Minibinder designs against thiopurine S-methyltransferase from Halomonas pellis

Target sequence: MTKKFRPSTSRNLTVFQGDIFSLTTADLDPVDLVYDRAALVALPFAMRPAYAEQILALTDGAPQLLIAFEYDSAEKDGPPFPVPPREIERHYAERYAITELSRKDVLQDSLNFREAGVSRFVEVAWRLVPKRSA

Starting binder: MARRRRSRVYVYLPTDDEEFVAELERMIAEDAEPPEVLDYILRHEGRLSAEEARRLLRRVGYSPDSQLEVILN

Here is the predicted structure of the unmutated complex.
């Protein structure tokens, strides 16, 4: 069972601790926007489909800013793991129109990746907007 | 009940860092403004600058008075 923490009340911030796979919609206020950074890319490949389904259920498919990475997994183990566009489409294209907002090679800003010998480390910001439904 | 116009931004952080949580609690107690709280969250997680992340968030509907819901593992 996931617990909600409100260490001090602010009208603009709620913090609670819990396993995201244990949360239900009863645990959350309605969500208007998802910022997914360091979460999808933190998961091994096998867990990402269940995570995406959980996020859709928890947020009712709210719009997302999703930060993902592209790099050759043979050059470095994750996390963060590479999540390429085709995989993002597999998770989300049924529910979302997916557009690229930015793409930048961030290797020079990522000492651990450079030291591991990674040759290219690309960060991509994706906009996920709910498709219209009838 | 009418839906509020301010965005509620969902942020999931899969690692539990006690210093991060304590500082976040202090910011809540001091009634810090949402952009200041979001800036702290974004700097803690790393690679995007807080300015760049906020700029991108605005393109998906974030506003400076957005509410935040932060889920910690």
């Amino acid at each position: 069972m996931t617990k909600k923490f409100r260490p001090s009340t602010s009208r603009n911030l709620t913090v609670f601790q819990g396993d995201i796979f244990s949360l239900t919609t009863a645990d959350l206020d309605p969500v208007d926007l998802v910022y997914d950074r360091a979460a999808l890319v933190a998961l091994p490949f096998a867990m990402r489909p269940a995570y995406a389904e959980q996020i859709l259920a928890l947020t009712d498919g709210a719009p997302q800013l999703l930060i993902a990475f592209e790099y050759d997994s043979a050059e470095k183990d994750g996390p963060p793991f590479p999540v390429p566009p085709r995989e993002i489409e597999r998770h989300y294209a049924e529910r979302y129109a997916i557009t690229e907002l930015s793409r930048k090679d961030v290797l020079q800003d990522s000492l651990n990746f450079r030291e591991a010998g990674v040759s290219r480390f690309v960060e991509v910001a994706w906009r996920l907007v709910p498709k219209r439904s009838a | 009940m009418a839906r509020r116009r301010r965005s509620r931004v969902y942020v999931y952080l899969p690692t539990d860092d006690e210093e991060f949580v304590a500082e976040l609690e202090r910011m809540i107690a001091e009634d810090a403004e949402p952009p200041e709280v979001l800036d702290y969250i974004l700097r803690h997680e790393g690679r995007l600058s807080a300015e760049e992340a906020r700029r991108l968030l605005r393109r998906v509907g974030y506003s400076p008075d957005s509410q935040l819901e932060v889920i910690l593992n």

All structures and outcomes here were computed from predicted interfaces, and none was measured.

The first design was R8S+I71K+L72P. Binder Arg8 had formed a salt bridge with target Asp29, Ile71 lay against target Phe16 and Leu23, and Leu72 paired its backbone with target Phe16 and Gly18. Binding-wise, the variant was predicted to be severely impaired, with no reliable pose. Proline cannot donate a backbone hydrogen bond and may have broken the strand pairing, though the other edits could have contributed.

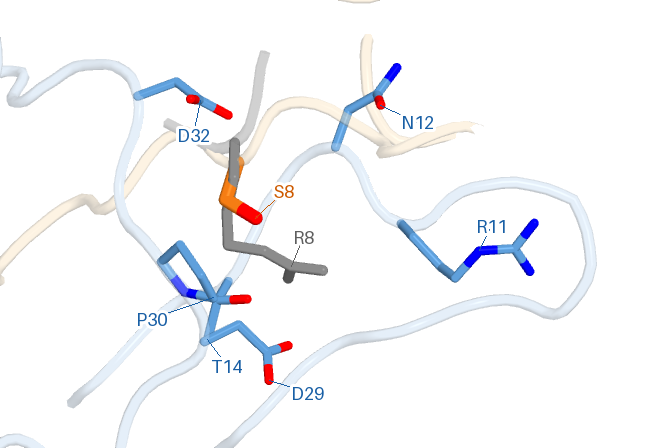
R8S near target Asp29 and Asp32, with the old side chain gray, the new one orange and target residues blue. The close-ups each come from a single predicted structure, whose polar contacts are dashed; a bond that most other predictions lack is treated as absent in the text.

E25Q+E69D+L72D changed binder Glu25, which had no consistent partner, Glu69, which touched target Phe16 near Asp29, and Leu72, which rested on target Val15 and Gln17. Predicted affinity fell far below the parent sequence's. The complex was too uncertain to read, but a charge beside target Val15 was one plausible cost.

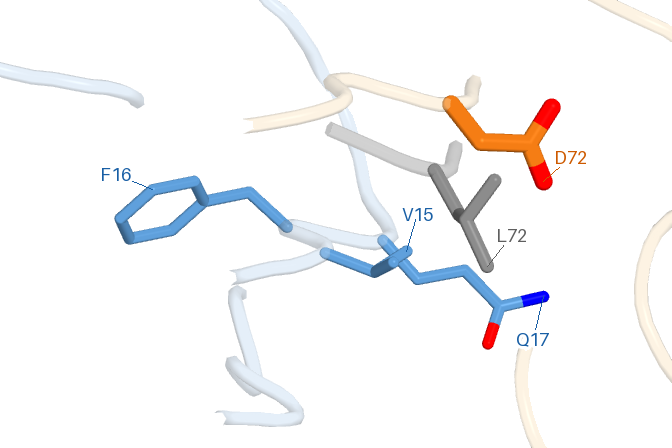
L72D beside target Val15, Phe16 and Gln17.

D65W replaced a binder loop residue that only grazed target Asn12. Predicted binding after this edit was weaker, and the binder's placement became uncertain. So slight a contact did not explain the loss.

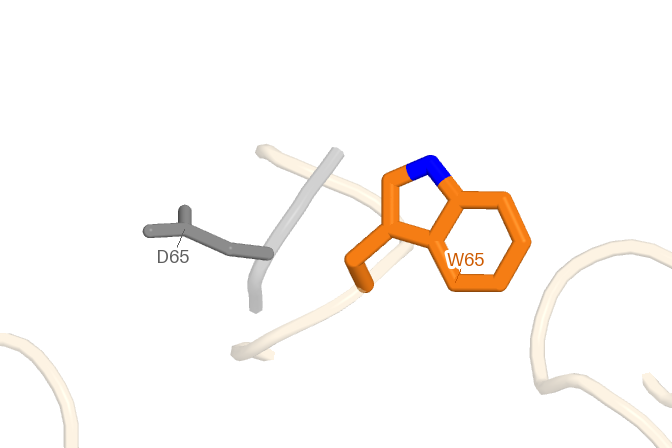
D65W, with no target residue near enough to draw.

P34H+L42F+V60F altered three helical binder residues: Pro34 touched target Asn12, Leu42 touched target Tyr35, and Val60 sat against target Leu33, Leu65 and Arg127. The model said these edits greatly weakened the interface. No dependable pose emerged, perhaps because the larger rings crowded the helices.

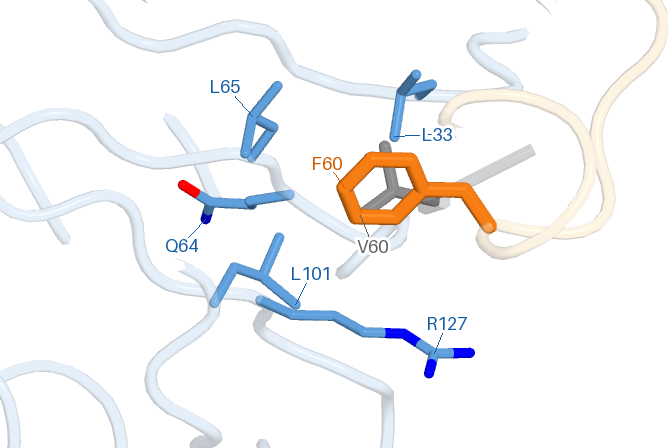
V60F among target Leu33, Leu65 and Arg127.

L57I+L72R changed binder Leu57, which lay on target Tyr35 and Leu65, and Leu72, beside target Val15. Introduced into the binder, the pair gave a badly compromised predicted affinity and no trustworthy pose. Proline, aspartate and arginine at 72 had now all accompanied large losses, suggesting a preference for leucine, though none was tested alone.

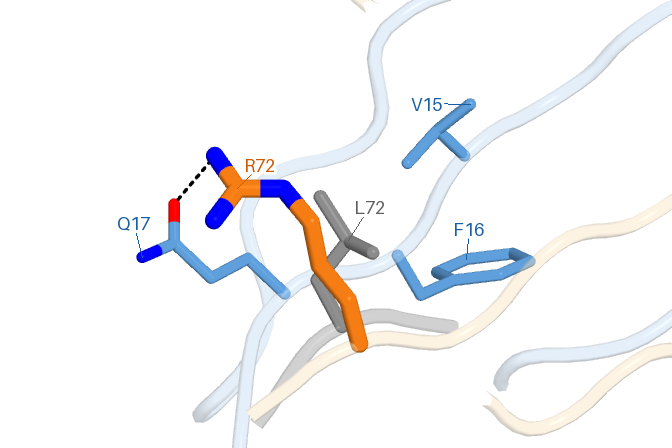
L72R beside target Val15, Phe16 and Gln17.

E25R+L56F reversed the charge of the unpartnered binder Glu25 and enlarged Leu56, which touched target Leu65 and Leu101. The variant's modelled binding was heavily impaired, and its position was unresolved. The ring may have been too bulky, but the charge reversal could also have mattered.

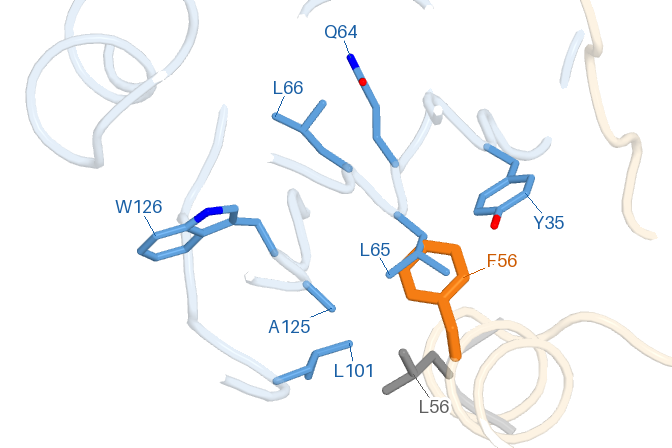
L56F laid onto the parent sequence's pose, near target Leu65, Leu101 and Ala125.

In Y10V+P14I+Y62M, binder Tyr10 had occupied a pocket of target Ile20, Val31, Val34 and Ile55, Pro14 touched target Ala38 and Ala39, and Tyr62 brushed target Leu33. Computed affinity roughly matched the parent sequence's, which was retained. Val10 kept its backbone pairing but packed only against target Val31. Ile14 added a backbone hydrogen bond to target Ala38 and reached Ala42 and Leu43, possibly offsetting the emptier pocket.

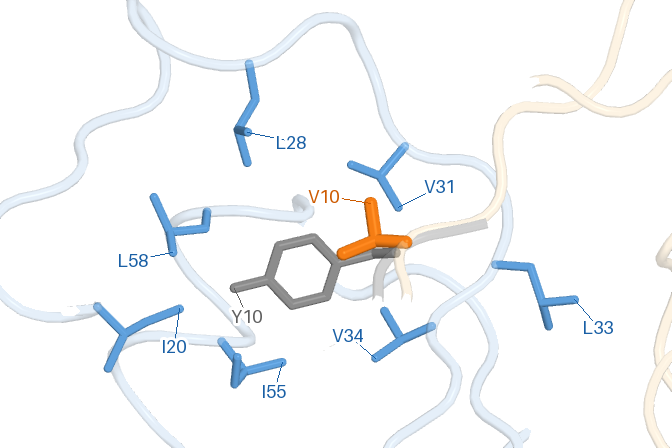
Y10V among target Ile20, Val31, Val34 and Ile55.

R6N+L57Y+N73D combined edits at binder Arg6 and Asn73, which skimmed target Asp32 and Gly18/Asp19 respectively, with one at Leu57, against target Tyr35 and Leu65. Binding afterward was predicted to be much weaker, without a credible pose. Crowding at 57 or repulsion between binder Asp73 and target Asp19 could have been responsible.

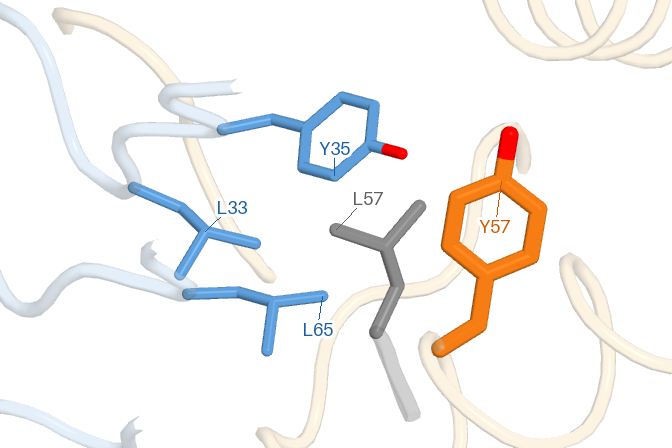
L57Y laid onto the parent sequence's pose, near target Leu33, Tyr35 and Leu65.

Y10F removed the hydroxyl from binder Tyr10, in the pocket of target Ile20, Val31, Val34 and Ile55. The model said this greatly strengthened the interface, and the variant became the parent sequence. Phe10 kept those contacts and its backbone bonds to target Leu33 and Tyr35, adding target Leu28, Leu58 and Thr59. The largely nonpolar pocket probably welcomed the ring but offered a buried hydroxyl no partner.

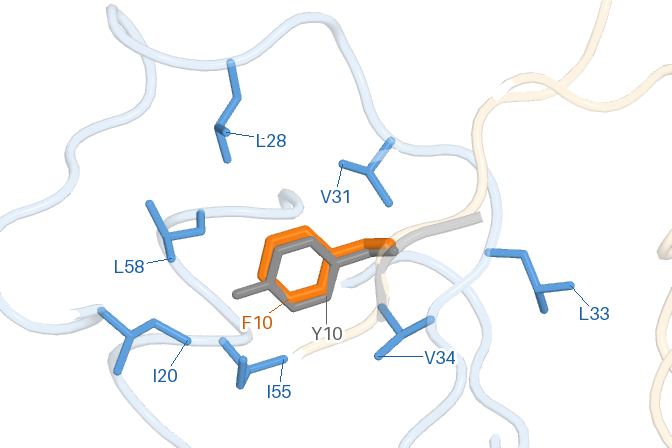
Y10F among target Ile20, Leu28, Val31, Ile55 and Leu58.

D31S+V60D+E69Y changed the unengaged binder Asp31, Val60 against target Leu33, Leu65 and Arg127, and Glu69 on target Thr14, Phe16 and Leu28. Together they gave a compromised predicted affinity. Asp60 formed a salt bridge with target Arg127 but lost Leu65, while Tyr69 hydrogen-bonded to target Asp29 and left Phe16. The new polar bonds apparently did not repay the lost nonpolar packing.

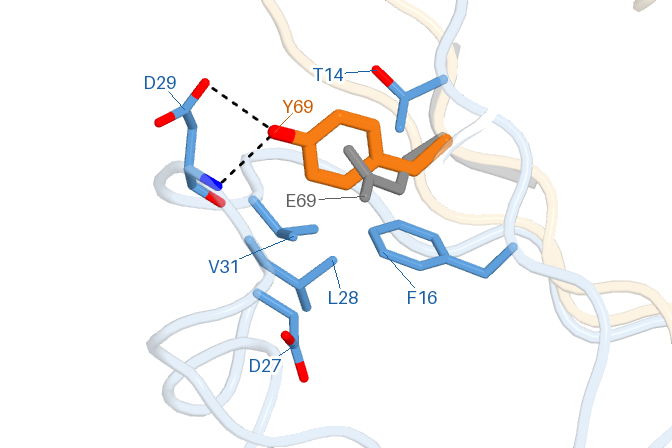
E69Y near target Thr14, Phe16, Leu28 and Asp29.

In L48Y+L56R+N73H, binder Leu48 had touched target Arg37, Ile67 and Glu123, Leu56 lay on target Leu65, Leu101 and Ala125, and Asn73 lightly met target Gly18 to Ile20. Binding-wise, the variant was predicted to be impaired. Arg56 bonded to target Ser102 and Glu123 but gave up Leu101, and Tyr48 traded target Ile67 and Glu123 for Phe69. Placing a charge on the nonpolar patch at 56 may have cost more than it gained.

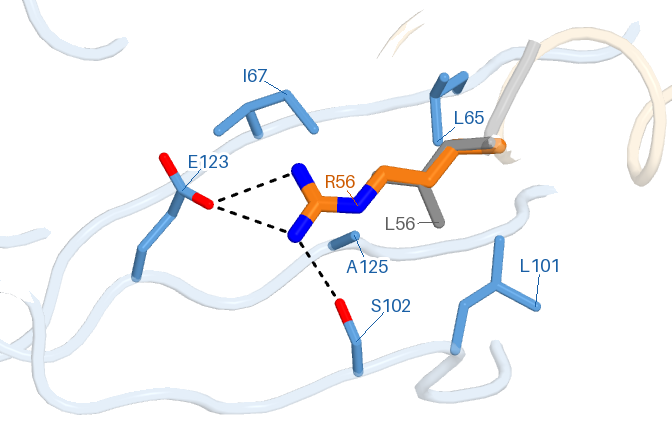
L56R near target Leu101, Ser102 and Glu123.

F10K replaced the binder ring enclosed by target Ile20, Leu28, Val31 and their neighbors. Predicted affinity dropped sharply relative to the parent sequence, and no reliable pose remained. Burying a charge in that pocket was the likely cause.

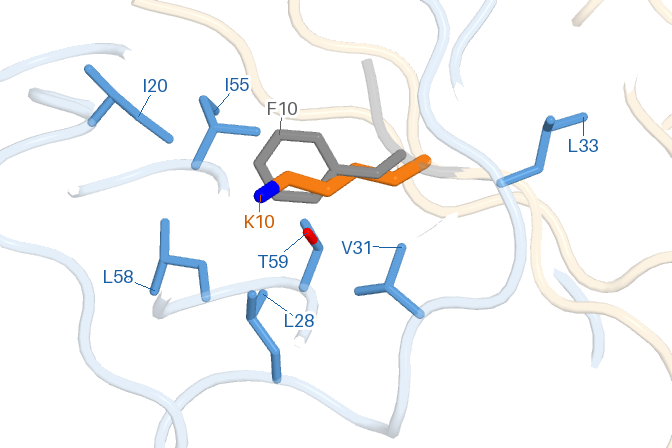
F10K among target Ile20, Leu28, Val31 and Ile55.

R8N changed binder Arg8, which had a salt bridge to target Asp29 and backbone bonds to Asp32 and Leu33. Modelled binding afterward was about the same, and the edit was not kept. Asn8 preserved the strand pairing and hydrogen-bonded to the backbone of target Asp29 and Pro30, so the salt bridge seemed replaceable.

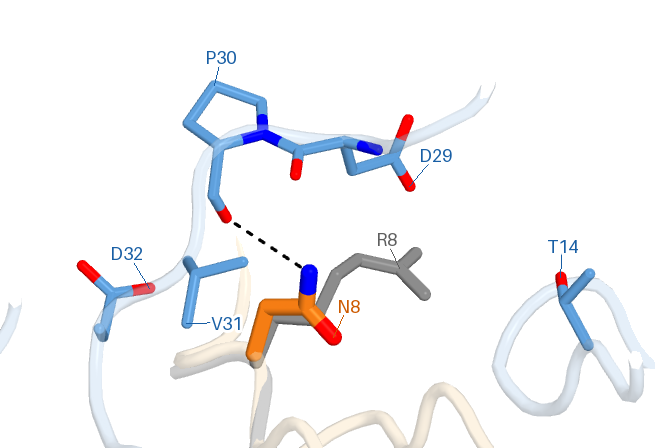
R8N near target Asp29, Pro30 and Asp32.

F10N+N73Q altered the pocket-filling binder Phe10 and Asn73, which grazed target Gly18 to Ile20. The model said the pair severely weakened the interface. Asn10 retained the backbone bonds but lost all pocket packing, while Gln73 remained peripheral. Strand pairing evidently could not make up for a small polar residue in the pocket.

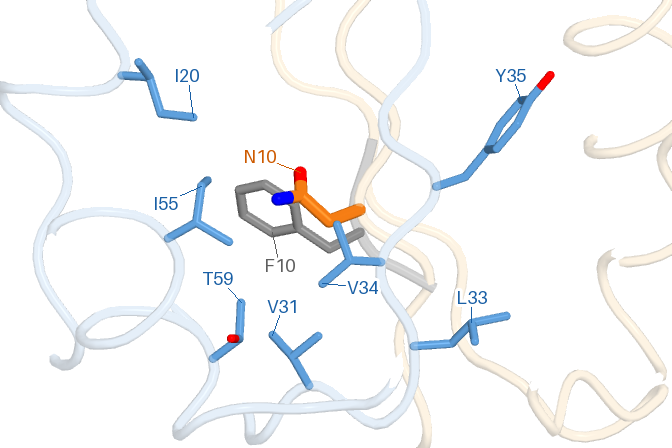
F10N near target Ile20, Val31, Val34 and Ile55.

In I28V+L42N+E45Y, binder Ile28 had rested on target Leu13 and Val15, Leu42 on target Tyr35, and Glu45 had scarcely reached target Arg37 and Ala38. The combination improved predicted affinity and joined Y10F in the parent sequence. Val28 added target Ser8 and Thr9, Asn42 hydrogen-bonded to target Tyr35 and Arg37, and Tyr45 lay against target Ala38. Binder Glu25 and Asp31 also bonded to target Ser8 and Ser10, respectively. A closer fit to that loop may have helped, but no edit could be credited alone.

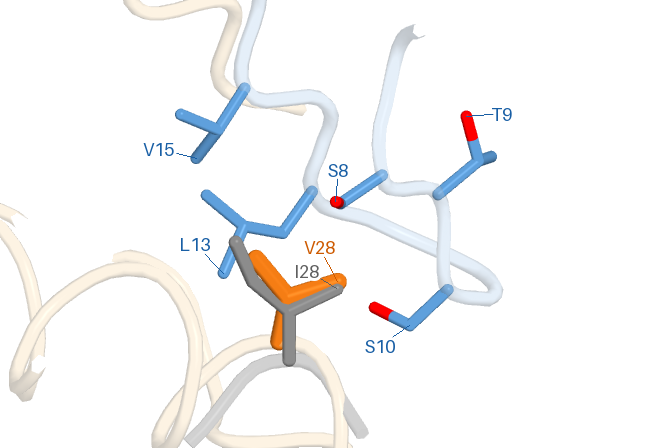
I28V beside target Ser8, Thr9, Leu13 and Val15.

Y12T+R47A shortened binder Tyr12, which touched target Ile20, Ala39 and Tyr51, and Arg47, which lay across target Phe69, Val106 and Phe121. The variant's predicted binding was essentially unchanged, and the parent sequence stayed. Ala47 kept only target Val106, while Thr12 paired its backbone with target Tyr35 and Arg37 and hydrogen-bonded to Tyr51, perhaps balancing the lost packing.

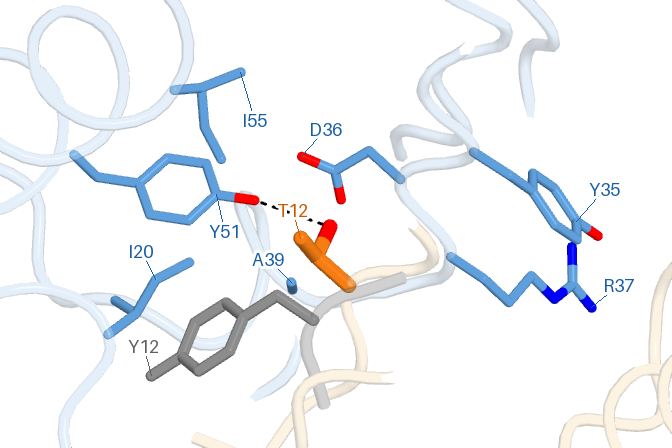
Y12T near target Tyr35, Arg37 and Tyr51.

Q67E changed binder Gln67, which touched target Asn12 and hydrogen-bonded to the Arg11 backbone. Computed affinity was close to the parent sequence's, and the edit was set aside. Glu67 kept the Asn12 contact but lost the hydrogen bond, which therefore probably contributed little.

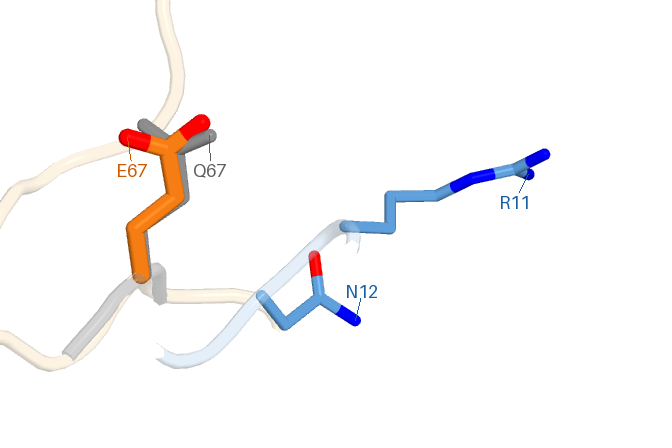
Q67E beside target Arg11 and Asn12.

R8K+L56V+E69M changed binder Arg8, paired with target Asp29, Leu56 on target Leu65, Leu101 and Ala125, and Glu69 on target Phe16 and Leu28. Binding was expected to stay about the same, so the parent sequence stood. Lys8 preserved the salt bridge, Val56 held only target Leu65, and Met69 touched target Leu28 and Asp29. A smaller aliphatic residue at 56 thus seemed tolerable, at least in this company.

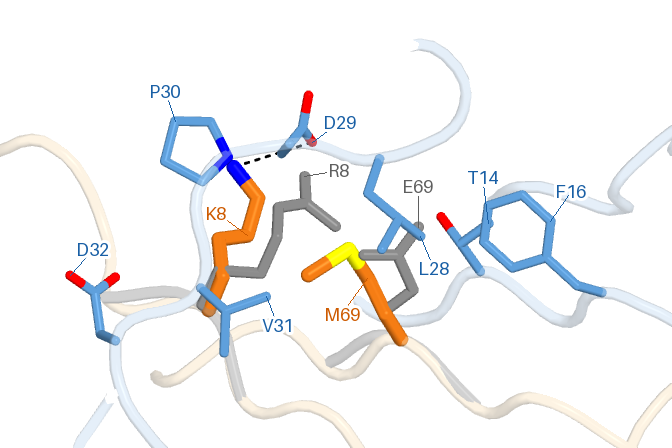
R8K and E69M near target Leu28, Asp29 and Asp32.

In Y12P+L48R, binder Tyr12 had contacted target Ile20, Ala39 and Tyr51, and Leu48 lay against target Arg37 and Glu123. The model said the pair strengthened the interface, and both edits were kept. Pro12 settled against target Val34, Asp36 and Ala39. Arg48 formed a salt bridge with target Glu123, hydrogen-bonded to Ser102 and lay along Lys104. Arginine here reached the same polar partners as Arg56 had without displacing binder Leu56, a plausible advantage, although proline's share was not separated.

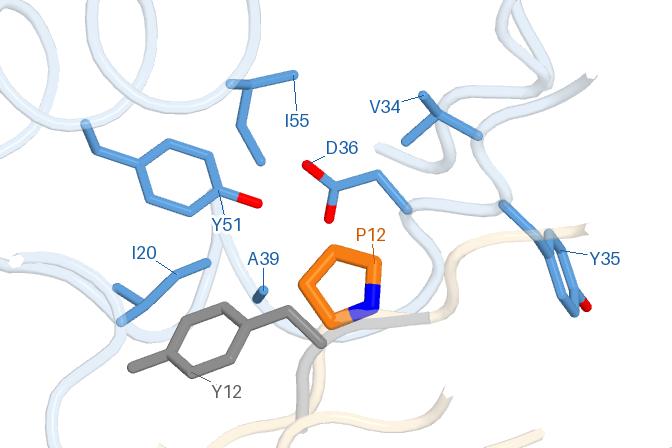
Y12P near target Val34, Asp36 and Ala39.

The best design carried Y10F+Y12P+I28V+L42N+E45Y+L48R. It had a confidently modelled interface and was predicted to bind far better than the starting binder.

Final binder: MARRRRSRVFVPLPTDDEEFVAELERMVAEDAEPPEVLDYINRHYGRRSAEEARRLLRRVGYSPDSQLEVILN

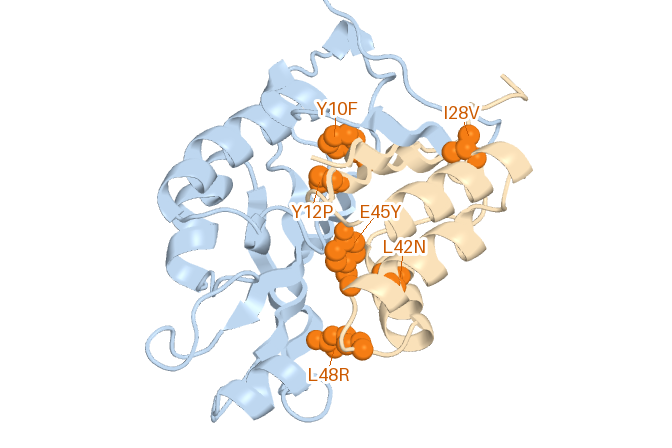
The final complex, with the target pale blue, the binder pale orange and the changed side chains as orange spheres.

Overall, the predictions favored a binder that paired one strand (positions 8 to 10) with target Asp32 to Tyr35 and another (68 to 72) with target Asn12 to Gly18. The clearest side-chain preference was phenylalanine at binder position 10, filling the pocket around target Ile20, Leu28, Val31 and Ile55. Tyrosine did less well there, and lysine and asparagine were strongly disfavored. Binder positions 8, 12 and 67 were more forgiving.

With less certainty, because edits came in groups, the predictions favored aliphatic residues at binder positions 56, 57 and 60, over target Leu33, Leu65 and Leu101, and at 71 and 72, along target Val15 to Gln17. Charges, aromatic rings on that helix and proline at 72 accompanied predicted losses and were best avoided. Gains came with valine at binder 28 beside target Ser8 and Thr9, proline at 12, asparagine at 42 and tyrosine at 45 along target Val34 to Ala39, and arginine at 48 facing target Glu123.